Substitutions in a minibinder against a SUKH-3 domain protein

The target, a SUKH-3 domain-containing protein from Comamonas: MLNFESPVVLELLIAQGWTPERETAIPAIVRSSLDTQPRLASHPAVAALQNLAGLHIGQVGSGRECATSDIEFDWLEDHFTGEDPDDTLIAWEQRLNTRLIPLAEVHHAHSQLLMAHDGRCFSWSFVGISFEGENIQQALEHLLLGIRSRPMLEPGQSATTLYGLKYKAGDPEIYRY

The starting binder, a 63-residue design: MSLKQMARRLVKKIFLNSPDPEKEVQELIEEISKAKIGNPERMKKFIDDVKKAYKEIKEELKQ

Predicted starting complex, target first:
Amino acid sequence: MLNFESPVVLELLIAQGWTPERETAIPAIVRSSLDTQPRLASHPAVAALQNLAGLHIGQVGSGRECATSDIEFDWLEDHFTGEDPDDTLIAWEQRLNTRLIPLAEVHHAHSQLLMAHDGRCFSWSFVGISFEGENIQQALEHLLLGIRSRPMLEPGQSATTLYGLKYKAGDPEIYRY
Amino acid sequence: MSLKQMARRLVKKIFLNSPDPEKEVQELIEEISKAKIGNPERMKKFIDDVKKAYKEIKEELKQ
């Protein structure tokens, strides 16, 4: 059971028929993968998707710090079957010591919202990874209001670019993990 | 999910939702190419994956 206190998150979810008790079926192909992987089956993303999958909230537009995003919650089944893995994502899973499970396609499917075992959320795309929030409520609120995610550095990396902005190691915006 | 699979999902959504998928895919490629953001090699790979996905999905939909 998920609960949300953010007005923008709650309003948009309720408009789609959401309730805290919402529970959708786990797709058969995902269920098969979960049955063989107890650590994956206990991942909080599974319960989040049972509550949220199939809902599509928000829209792309002007936001507070950057564009707002639409968020389409979906079981991205290819991720669960393990077919065609992304080496960069696997490296981040190792650095963060967690499985990173997609919850949604974001911003007209230009990125994905990922959840770690401890509930932290990240944005993932062709440009890399960034930190969205300590939990799903914060992440969704930031995406819907257009609040910038925080850049992340690989070990030994001195600088990165996000939203067309350059960040250097030591900058307060850099998410330390 | 790989960049290849991400590209396929994105292009498939464009075909399903756009009145002019070819134009929208080309605009996407141009936007990515001009942005000069992130890792250049990863960006180039993603552009190639988008182009390949467009050809494959277009062929699949001809049937």
């Amino acid at each position: 059971m998920l609960n949300f206190e953010s007005p923008v998150v709650l309003e948009l979810l309720i408009a789609q028929g959401w309730t805290p008790e919402r529970e959708t079926a786990i797709p058969a192909i995902v269920r098969s993968s979960l049955d063989t992987q107890p650590r994956l089956a206990s991942h909080p993303a599974v319960a989040a998707l049972q509550n949220l999958a199939g809902l599509h909230i928000g829209q792309v537009g002007s936001g507070r710090e950057c564009a707002t995003s639409d968020i389409e919650f979906d079981w991205l089944e290819d991720h669960f079957t393990g077919e065609d893995p992304d080496d960069t994502l696997i490296a981040w899973e190792q650095r963060l010591n967690t499985r990173l499970i997609p919850l949604a396609e974001v911003h007209h499917a230009h990125s994905q919202l990922l959840m770690a075992h401890d509930g932290r959320c990240f944005s993932w795309s062709f440009v890399g990874i960034s930190f969205e929030g300590e939990n799903i409520q914060q992440a969704l609120e930031h995406l819907l209001l257009g609040i910038r995610s925080r850049p992340m550095l690989e070990p030994g990396q001195s600088a990165t670019t996000l939203y067309g902005l350059k960040y250097k190691a030591g900058d307060p915006e850099i998410y330390r993990y | 999910m790989s960049l290849k699979q991400m590209a396929r999902r994105l292009v498939k959504k464009i075909f399903l939702n756009s009145p002019d998928p070819e134009k929208e895919v080309q605009e996407l490629i141009e936007e990515i190419s001009k942005a000069k953001i992130g890792n250049p090699e990863r960006m180039k790979k993603f552009i190639d994956d988008v182009k390949k996905a467009y050809k494959e999905i277009k062929e699949e939909l001809k049937q």

The target's site combines acidic residues (Glu72, Asp74, Asp78, Asp84, Asp86, Glu105) with a largely nonpolar stretch from Trp124 to Val127. The binder's first helix lies along Leu76, Glu105 and Ala109, while side chains from all three of its helices gather around Phe126. Below, residues numbered 72 or higher belong to the target, and lower numbers to the binder. All structures and binding effects here come from computation, and none has been measured. Each round is compared with the running best, initially the starting binder.

1. What does L3R do at the start of the first helix? Prediction: the variant is expected to be a weaker binder. Leu3 rests against the target's Phe126, whereas arginine leaves that ring and only grazes Asp86. A positive charge near an acid apparently cannot repay the lost nonpolar packing, and Leu3 stays.

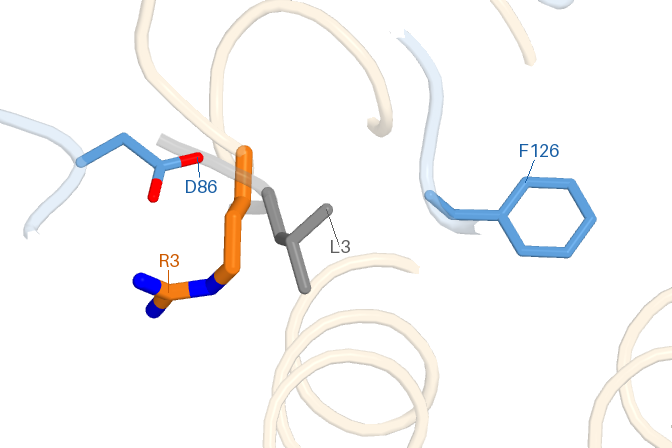
L3R beside target Asp86 and Phe126, with the old side chain in gray, the new one in orange and the target's residues in blue. Only one of the repeated predictions is pictured each time, with dashes for its possible hydrogen bonds; the text counts only contacts that most of the models share.

2. How does the binder respond to S2N in its opening loop and M6L in the first helix? Prediction: the pair is harmless but brings no gain, so it is not kept. Ser2 hydrogen-bonds to the target's Asp84; asparagine bonds to that residue's backbone and also reaches Asp86. Leu6 gives up methionine's packing on Trp124 and Ser125 and merely brushes Gln112. A gain and a loss may be cancelling.

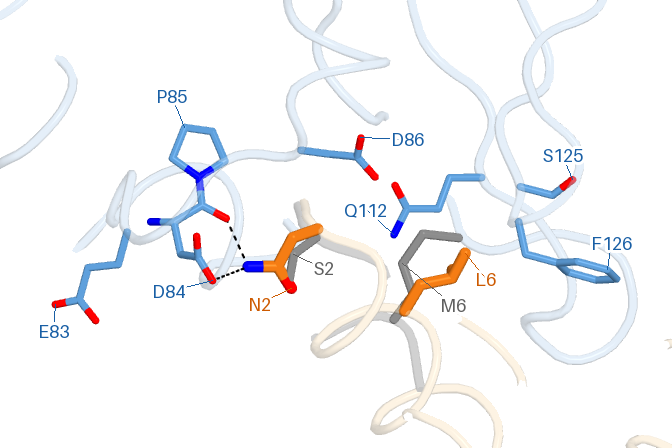
S2N and M6L with target Asp84, Asp86, Gln112 and Ser125.

3. What follows from K4F in the first helix and R42F in the third? Prediction: this design is expected to be a much weaker binder, and it is dropped. It cannot be placed reliably on the target, so its new contacts are unknown. Lys4 hardly meets Asp84, but Arg42 forms a salt bridge with Asp86, packs on Trp124 and Phe126, and hydrogen-bonds to the backbone of Ser125 and Phe126. Losing those polar links is a plausible cause, though K4F may contribute.

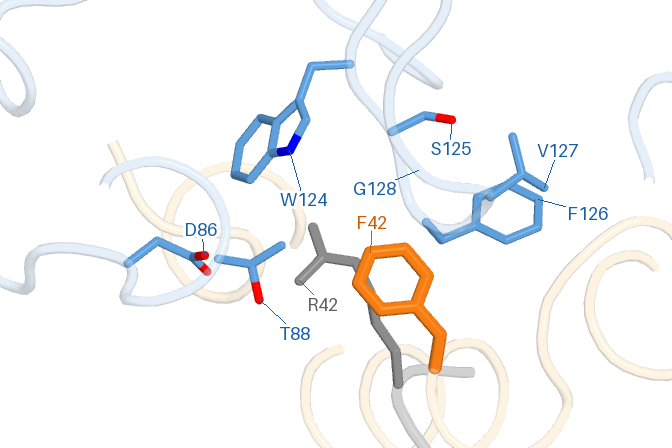
R42F with target Asp86, Trp124, Ser125 and Phe126.

4. How do M6H and L10F, a turn apart in the first helix, fare together? Prediction: the combination is harmful and is set aside. His6 hydrogen-bonds to the backbone of the target's Ala109 and His110 and still touches Ser125, but loses methionine's contact with Trp124. Phe10 packs on His110, where leucine sits on Ala109. Rigid rings may fit this surface less well, although neither substitution can be blamed alone.

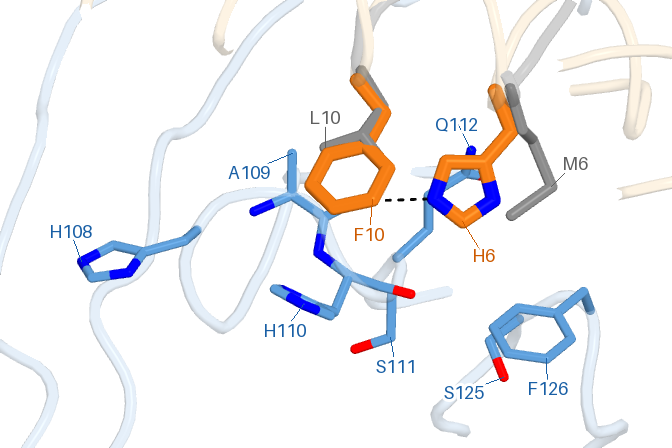
M6H and L10F near target Ala109, His110 and Ser125.

5. What happens when M1A, at the tip of the chain, accompanies R42F? Prediction: a weaker binder is expected, and the running best is unchanged. Ala1 trades methionine's packing on the target's Leu76 and Gln112 for hydrogen bonds from its own backbone. Phe42 lies against Thr88, Trp124 and Phe126 through Gly128, but cannot make arginine's salt bridge or hydrogen bonds. Nearby, Ser2 leaves Asp84 and Leu3 leaves Phe126, suggesting that the start of the chain is displaced.

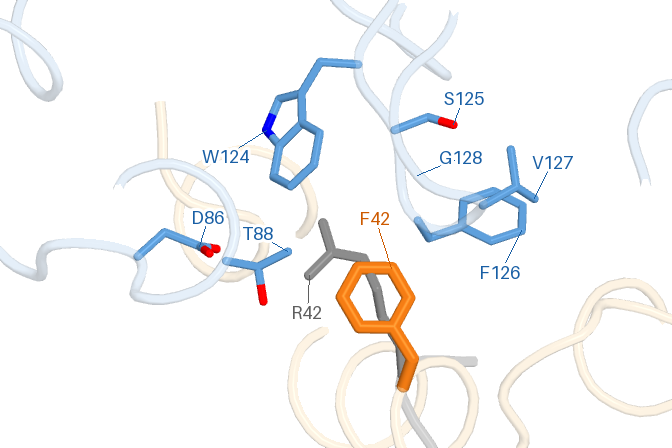
R42F among target Asp86, Thr88, Trp124, Phe126 and Val127.

6. What is the effect of S2N by itself? Prediction: it is helpful, and this design becomes the running best. Like serine, Asn2 hydrogen-bonds to the target's Asp84, but it also bonds to that residue's backbone and packs on Asp86. The longer amide probably suits this acidic loop. Arg42 gains a hydrogen bond to Thr88, though that also appears in rounds 2 and 4 without a net benefit. The result implies that M6L offsets S2N in round 2.

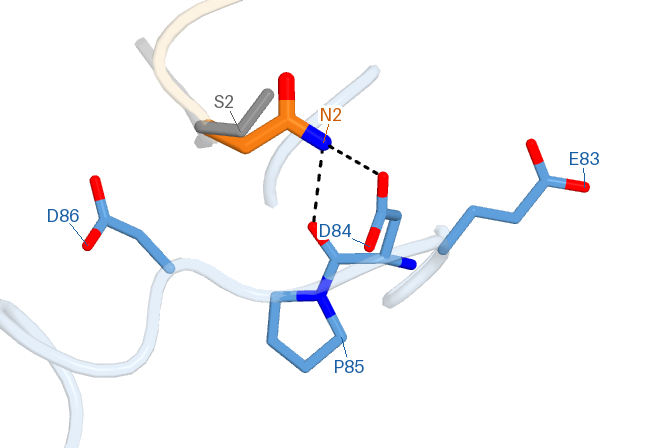
S2N beside target Asp84, Pro85 and Asp86.

7. What does M43K change in the third helix? Prediction: it is harmless, with no advantage, and Met43 remains. Methionine packs on the target's Phe126 and Val127, while lysine only skims Phe126. The binder's Ala35 and Ile37 gain contact with that ring, which may make up the difference.

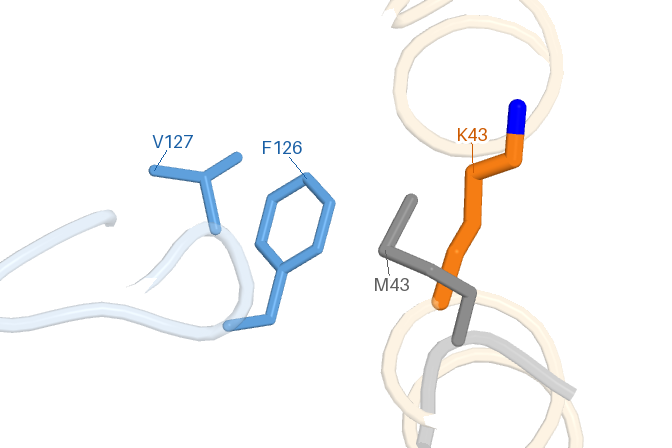
M43K next to target Phe126 and Val127.

8. Where do L3G in the first helix and L28F in the second leave the design? Prediction: the pair is very harmful and is discarded. No dependable bound arrangement emerges. Glycine removes the side chain that covers the target's Phe126 and tends to loosen helices, while phenylalanine adds bulk where Leu28 scarcely reaches His110. The first explanation agrees with round 1, but the effects are not separated.

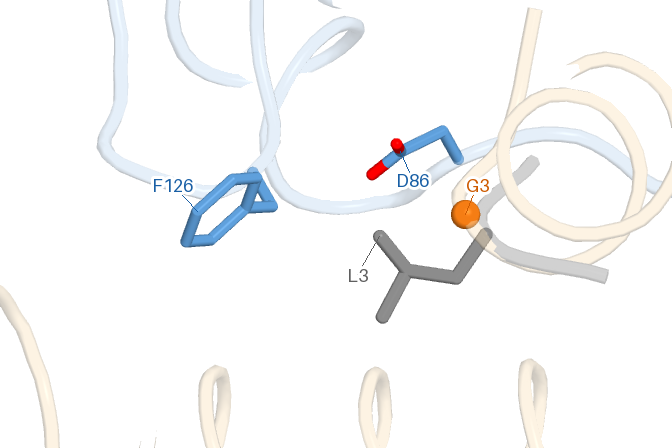
L3G with target Asp86 and Phe126.

9. What comes of G38N, in the loop before the third helix, and F46Y within that helix? Prediction: the result is expected to be a stronger binder, and both substitutions enter the running best. Gly38 makes only glancing contact with the target's Val127. Asparagine reaches further, packing on Thr160 and hydrogen-bonding to it and to the backbone of Thr161. Tyr46 keeps phenylalanine's packing on Phe126. The added polar contacts are an appealing explanation, but neither substitution is tested alone.

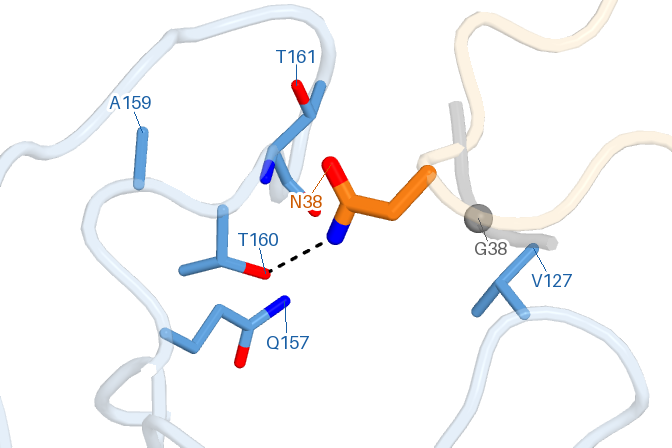
G38N with target Val127, Thr160 and Thr161.

10. How do M1Q at the chain's tip and K13R in the first helix affect binding? Prediction: together they are harmful, so neither is adopted. Met1 packs on the target's Leu76 and Gln112, and its backbone bonds to His79; Gln1 loses these contacts and only brushes Asp86. Lys13 pairs with Glu72 and Glu105, whereas arginine keeps Glu72, loses Glu105 and shifts from Ala109 to His108. Preserving a charge need not preserve its partners, though either change could carry the cost.

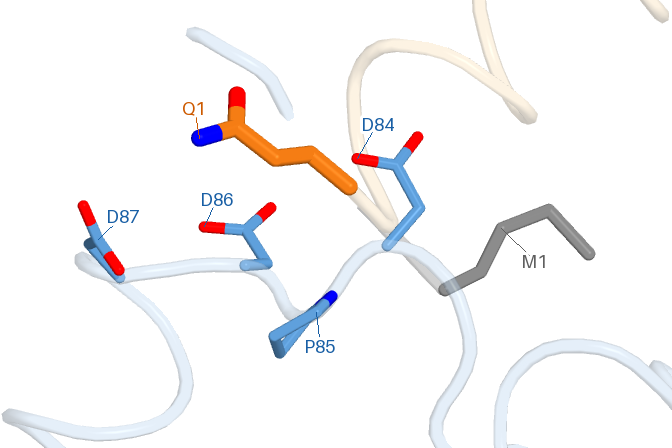
M1Q near target Asp84 and Asp86, with the old binder overlaid on the new pose.

11. What is the outcome of N2G in the opening loop with R9Y in the first helix? Prediction: the design is expected to be a weaker binder and is not retained. Gly2 keeps a backbone hydrogen bond with the target's Asp84 but loses asparagine's packing on Asp86. Tyr9 packs on Leu76 and Glu105 as arginine does, yet cannot form its salt bridges with Asp74 and Glu105. Lys13 also loses Glu105, so poorer charge pairing is a likely contributor.

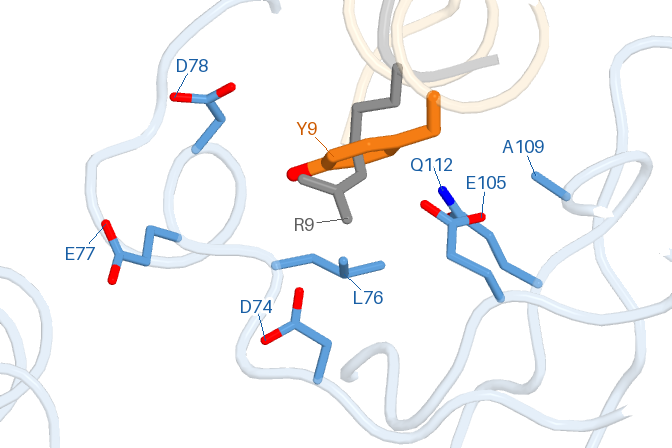
R9Y facing target Asp74, Leu76 and Glu105.

12. What do L10M in the first helix and M43I in the third bring? Prediction: these substitutions are jointly harmful, and the running best stands. Met10 packs on the target's Ala109 and His110 just as leucine does, and position 43 stays at the fringe of Phe126. Arg42 loses contact with Trp124, but the substituted residues' own contacts do not explain the result.

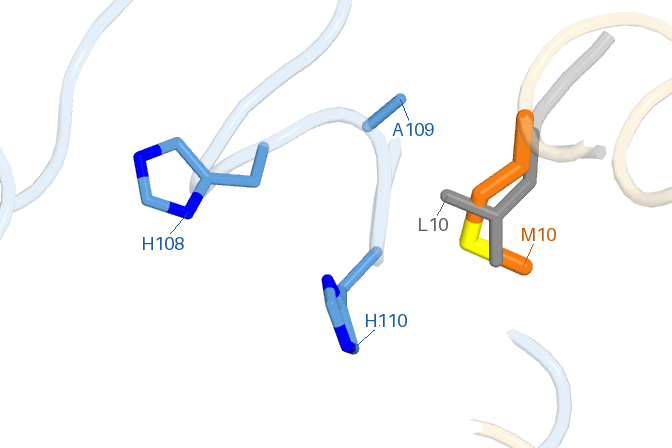
L10M against target Ala109 and His110.

13. How does the design take N2S in the opening loop with R42W in the third helix? Prediction: a far weaker binder is expected, and both are rejected. Ser2 still hydrogen-bonds to the target's Asp84, although it reverses the helpful substitution of round 6. Trp42 spreads over Thr88, Trp124 and Phe126 through Gly128, giving up the salt bridge with Asp86 and the bond to Phe126's backbone. As in round 5, aromatic packing seems a poor replacement for arginine's polar links.

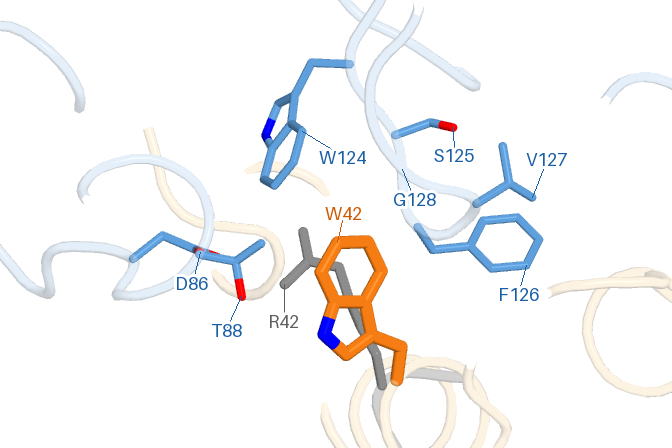
R42W among target Asp86, Thr88, Trp124 and Phe126.

14. What does M6L do alone in the first helix? Prediction: it is harmful, so Met6 stays. Methionine spans the target's Gln112, Trp124 and Ser125, while leucine keeps Gln112, adds Ser111 and loses the rest. Further away, Asn38 loses its bond to Thr161. The shorter, branched side chain probably fits less well, in line with round 2.

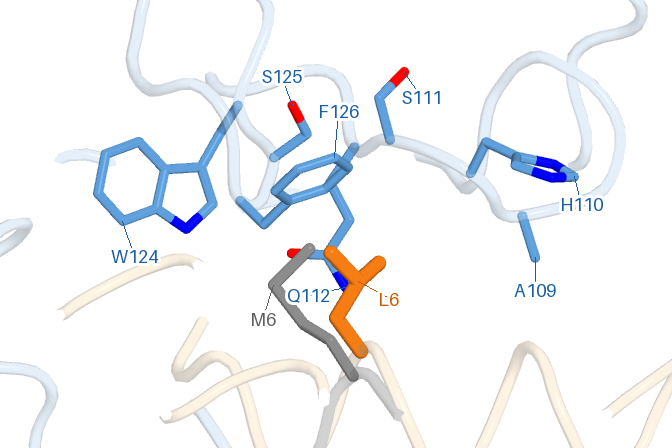
M6L with target Ser111, Gln112, Trp124 and Ser125.

15. What results from R9N in the first helix and L28A in the second? Prediction: the variant is expected to be a weaker binder and goes no further. Short, neutral Asn9 hardly reaches the target's Glu105, losing arginine's salt bridges with Asp74 and Glu105 and its packing on Leu76. Position 28 is marginal to His110 before and after. Position 9 is therefore the likelier cause, though alanine could also disturb the binder's own packing.

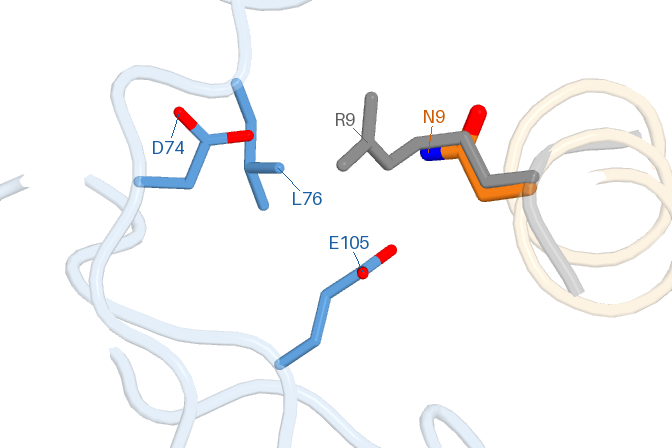
R9N opposite target Asp74, Leu76 and Glu105.

16. What happens with I37V in the loop before the third helix and M43R in the helix itself? Prediction: the pair is helpful and is carried into the running best. Val37 preserves isoleucine's packing on the target's Phe126 and Val127. Arg43 rests against Phe126, which methionine only grazes in the preceding design. Arginine's long, flat-ended side chain can suit an aromatic ring, but the credit cannot be divided between the substitutions. Meanwhile, Met6 loses contact with Ser125.

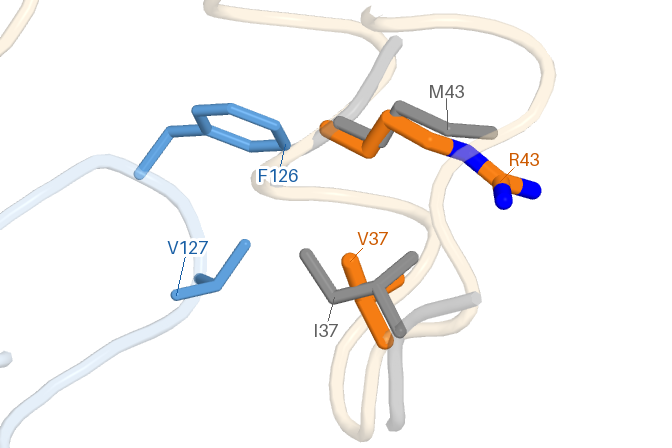
I37V and M43R around target Phe126 and Val127.

17. How does M6L behave in this updated design? Prediction: it is strongly harmful, and methionine is kept. Met6 here packs only on the target's Gln112, while leucine also touches Ala109 and Ser111. However, Met1 loses Leu76, and Lys13 loses its salt bridge with Glu105. The branched side chain may shift the first helix, so extra local contact comes at a cost elsewhere.

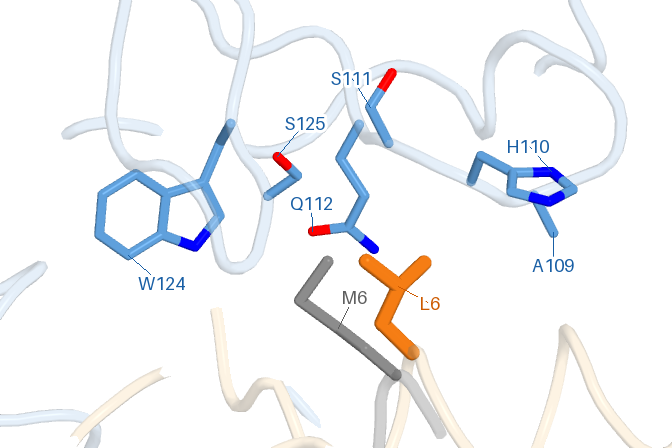
M6L with target Ala109, Ser111 and Gln112.

18. What difference does R43K make in the third helix? Prediction: it is harmless but no improvement, so Arg43 stays. Both side chains pack on the target's Phe126, suggesting that a long, positively charged residue serves here without needing arginine's particular tip.

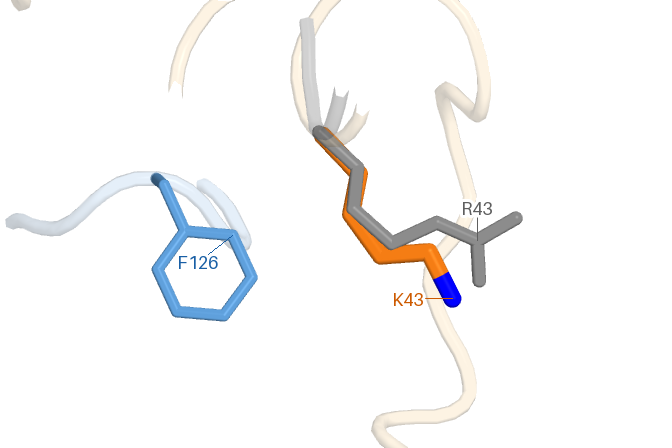
R43K beside target Phe126.

The best design overall comes from round 16 and carries S2N, I37V, G38N, M43R and F46Y. Its interface is modelled with confidence, and it is expected to be a much stronger binder than the starting design.

Its sequence: MNLKQMARRLVKKIFLNSPDPEKEVQELIEEISKAKVNNPERRKKYIDDVKKAYKEIKEELKQ

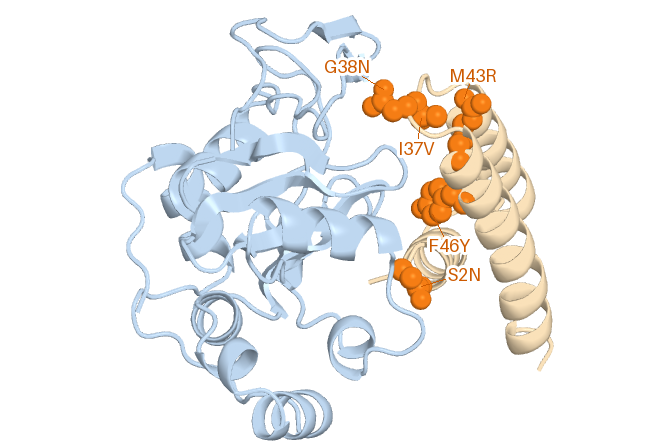
The whole final complex, with the target in pale blue, the binder in pale orange and side chains that differ from the start as orange spheres.

The predictions favor a binder that surrounds the target's Phe126 while pairing charges with the neighboring acids. Binder Leu3, Ile32, Ala35, Val37 and Tyr46 cover that ring, with arginine or lysine at position 43 alongside. Arg42 links this patch to Asp86 and the target's backbone. On the first helix, Arg9 pairs with Asp74 and Glu105, Lys13 pairs with Glu72 and Glu105, and Leu10 rests on Ala109. Flexible methionines are favored at position 1, against Leu76, and at position 6, against Gln112. Asparagine suits position 2 beside Asp84, and another at position 38 reaches Thr160.

The predictions most directly disfavor arginine at position 3 and leucine at position 6. With less certainty, because the substitutions come in pairs, they also argue against glycine at 3, aromatic residues at 42, neutral residues at 9 and replacements for Met1, Leu10 or Lys13. On this target, added packing appears to be a poor trade whenever it costs a well-placed salt bridge.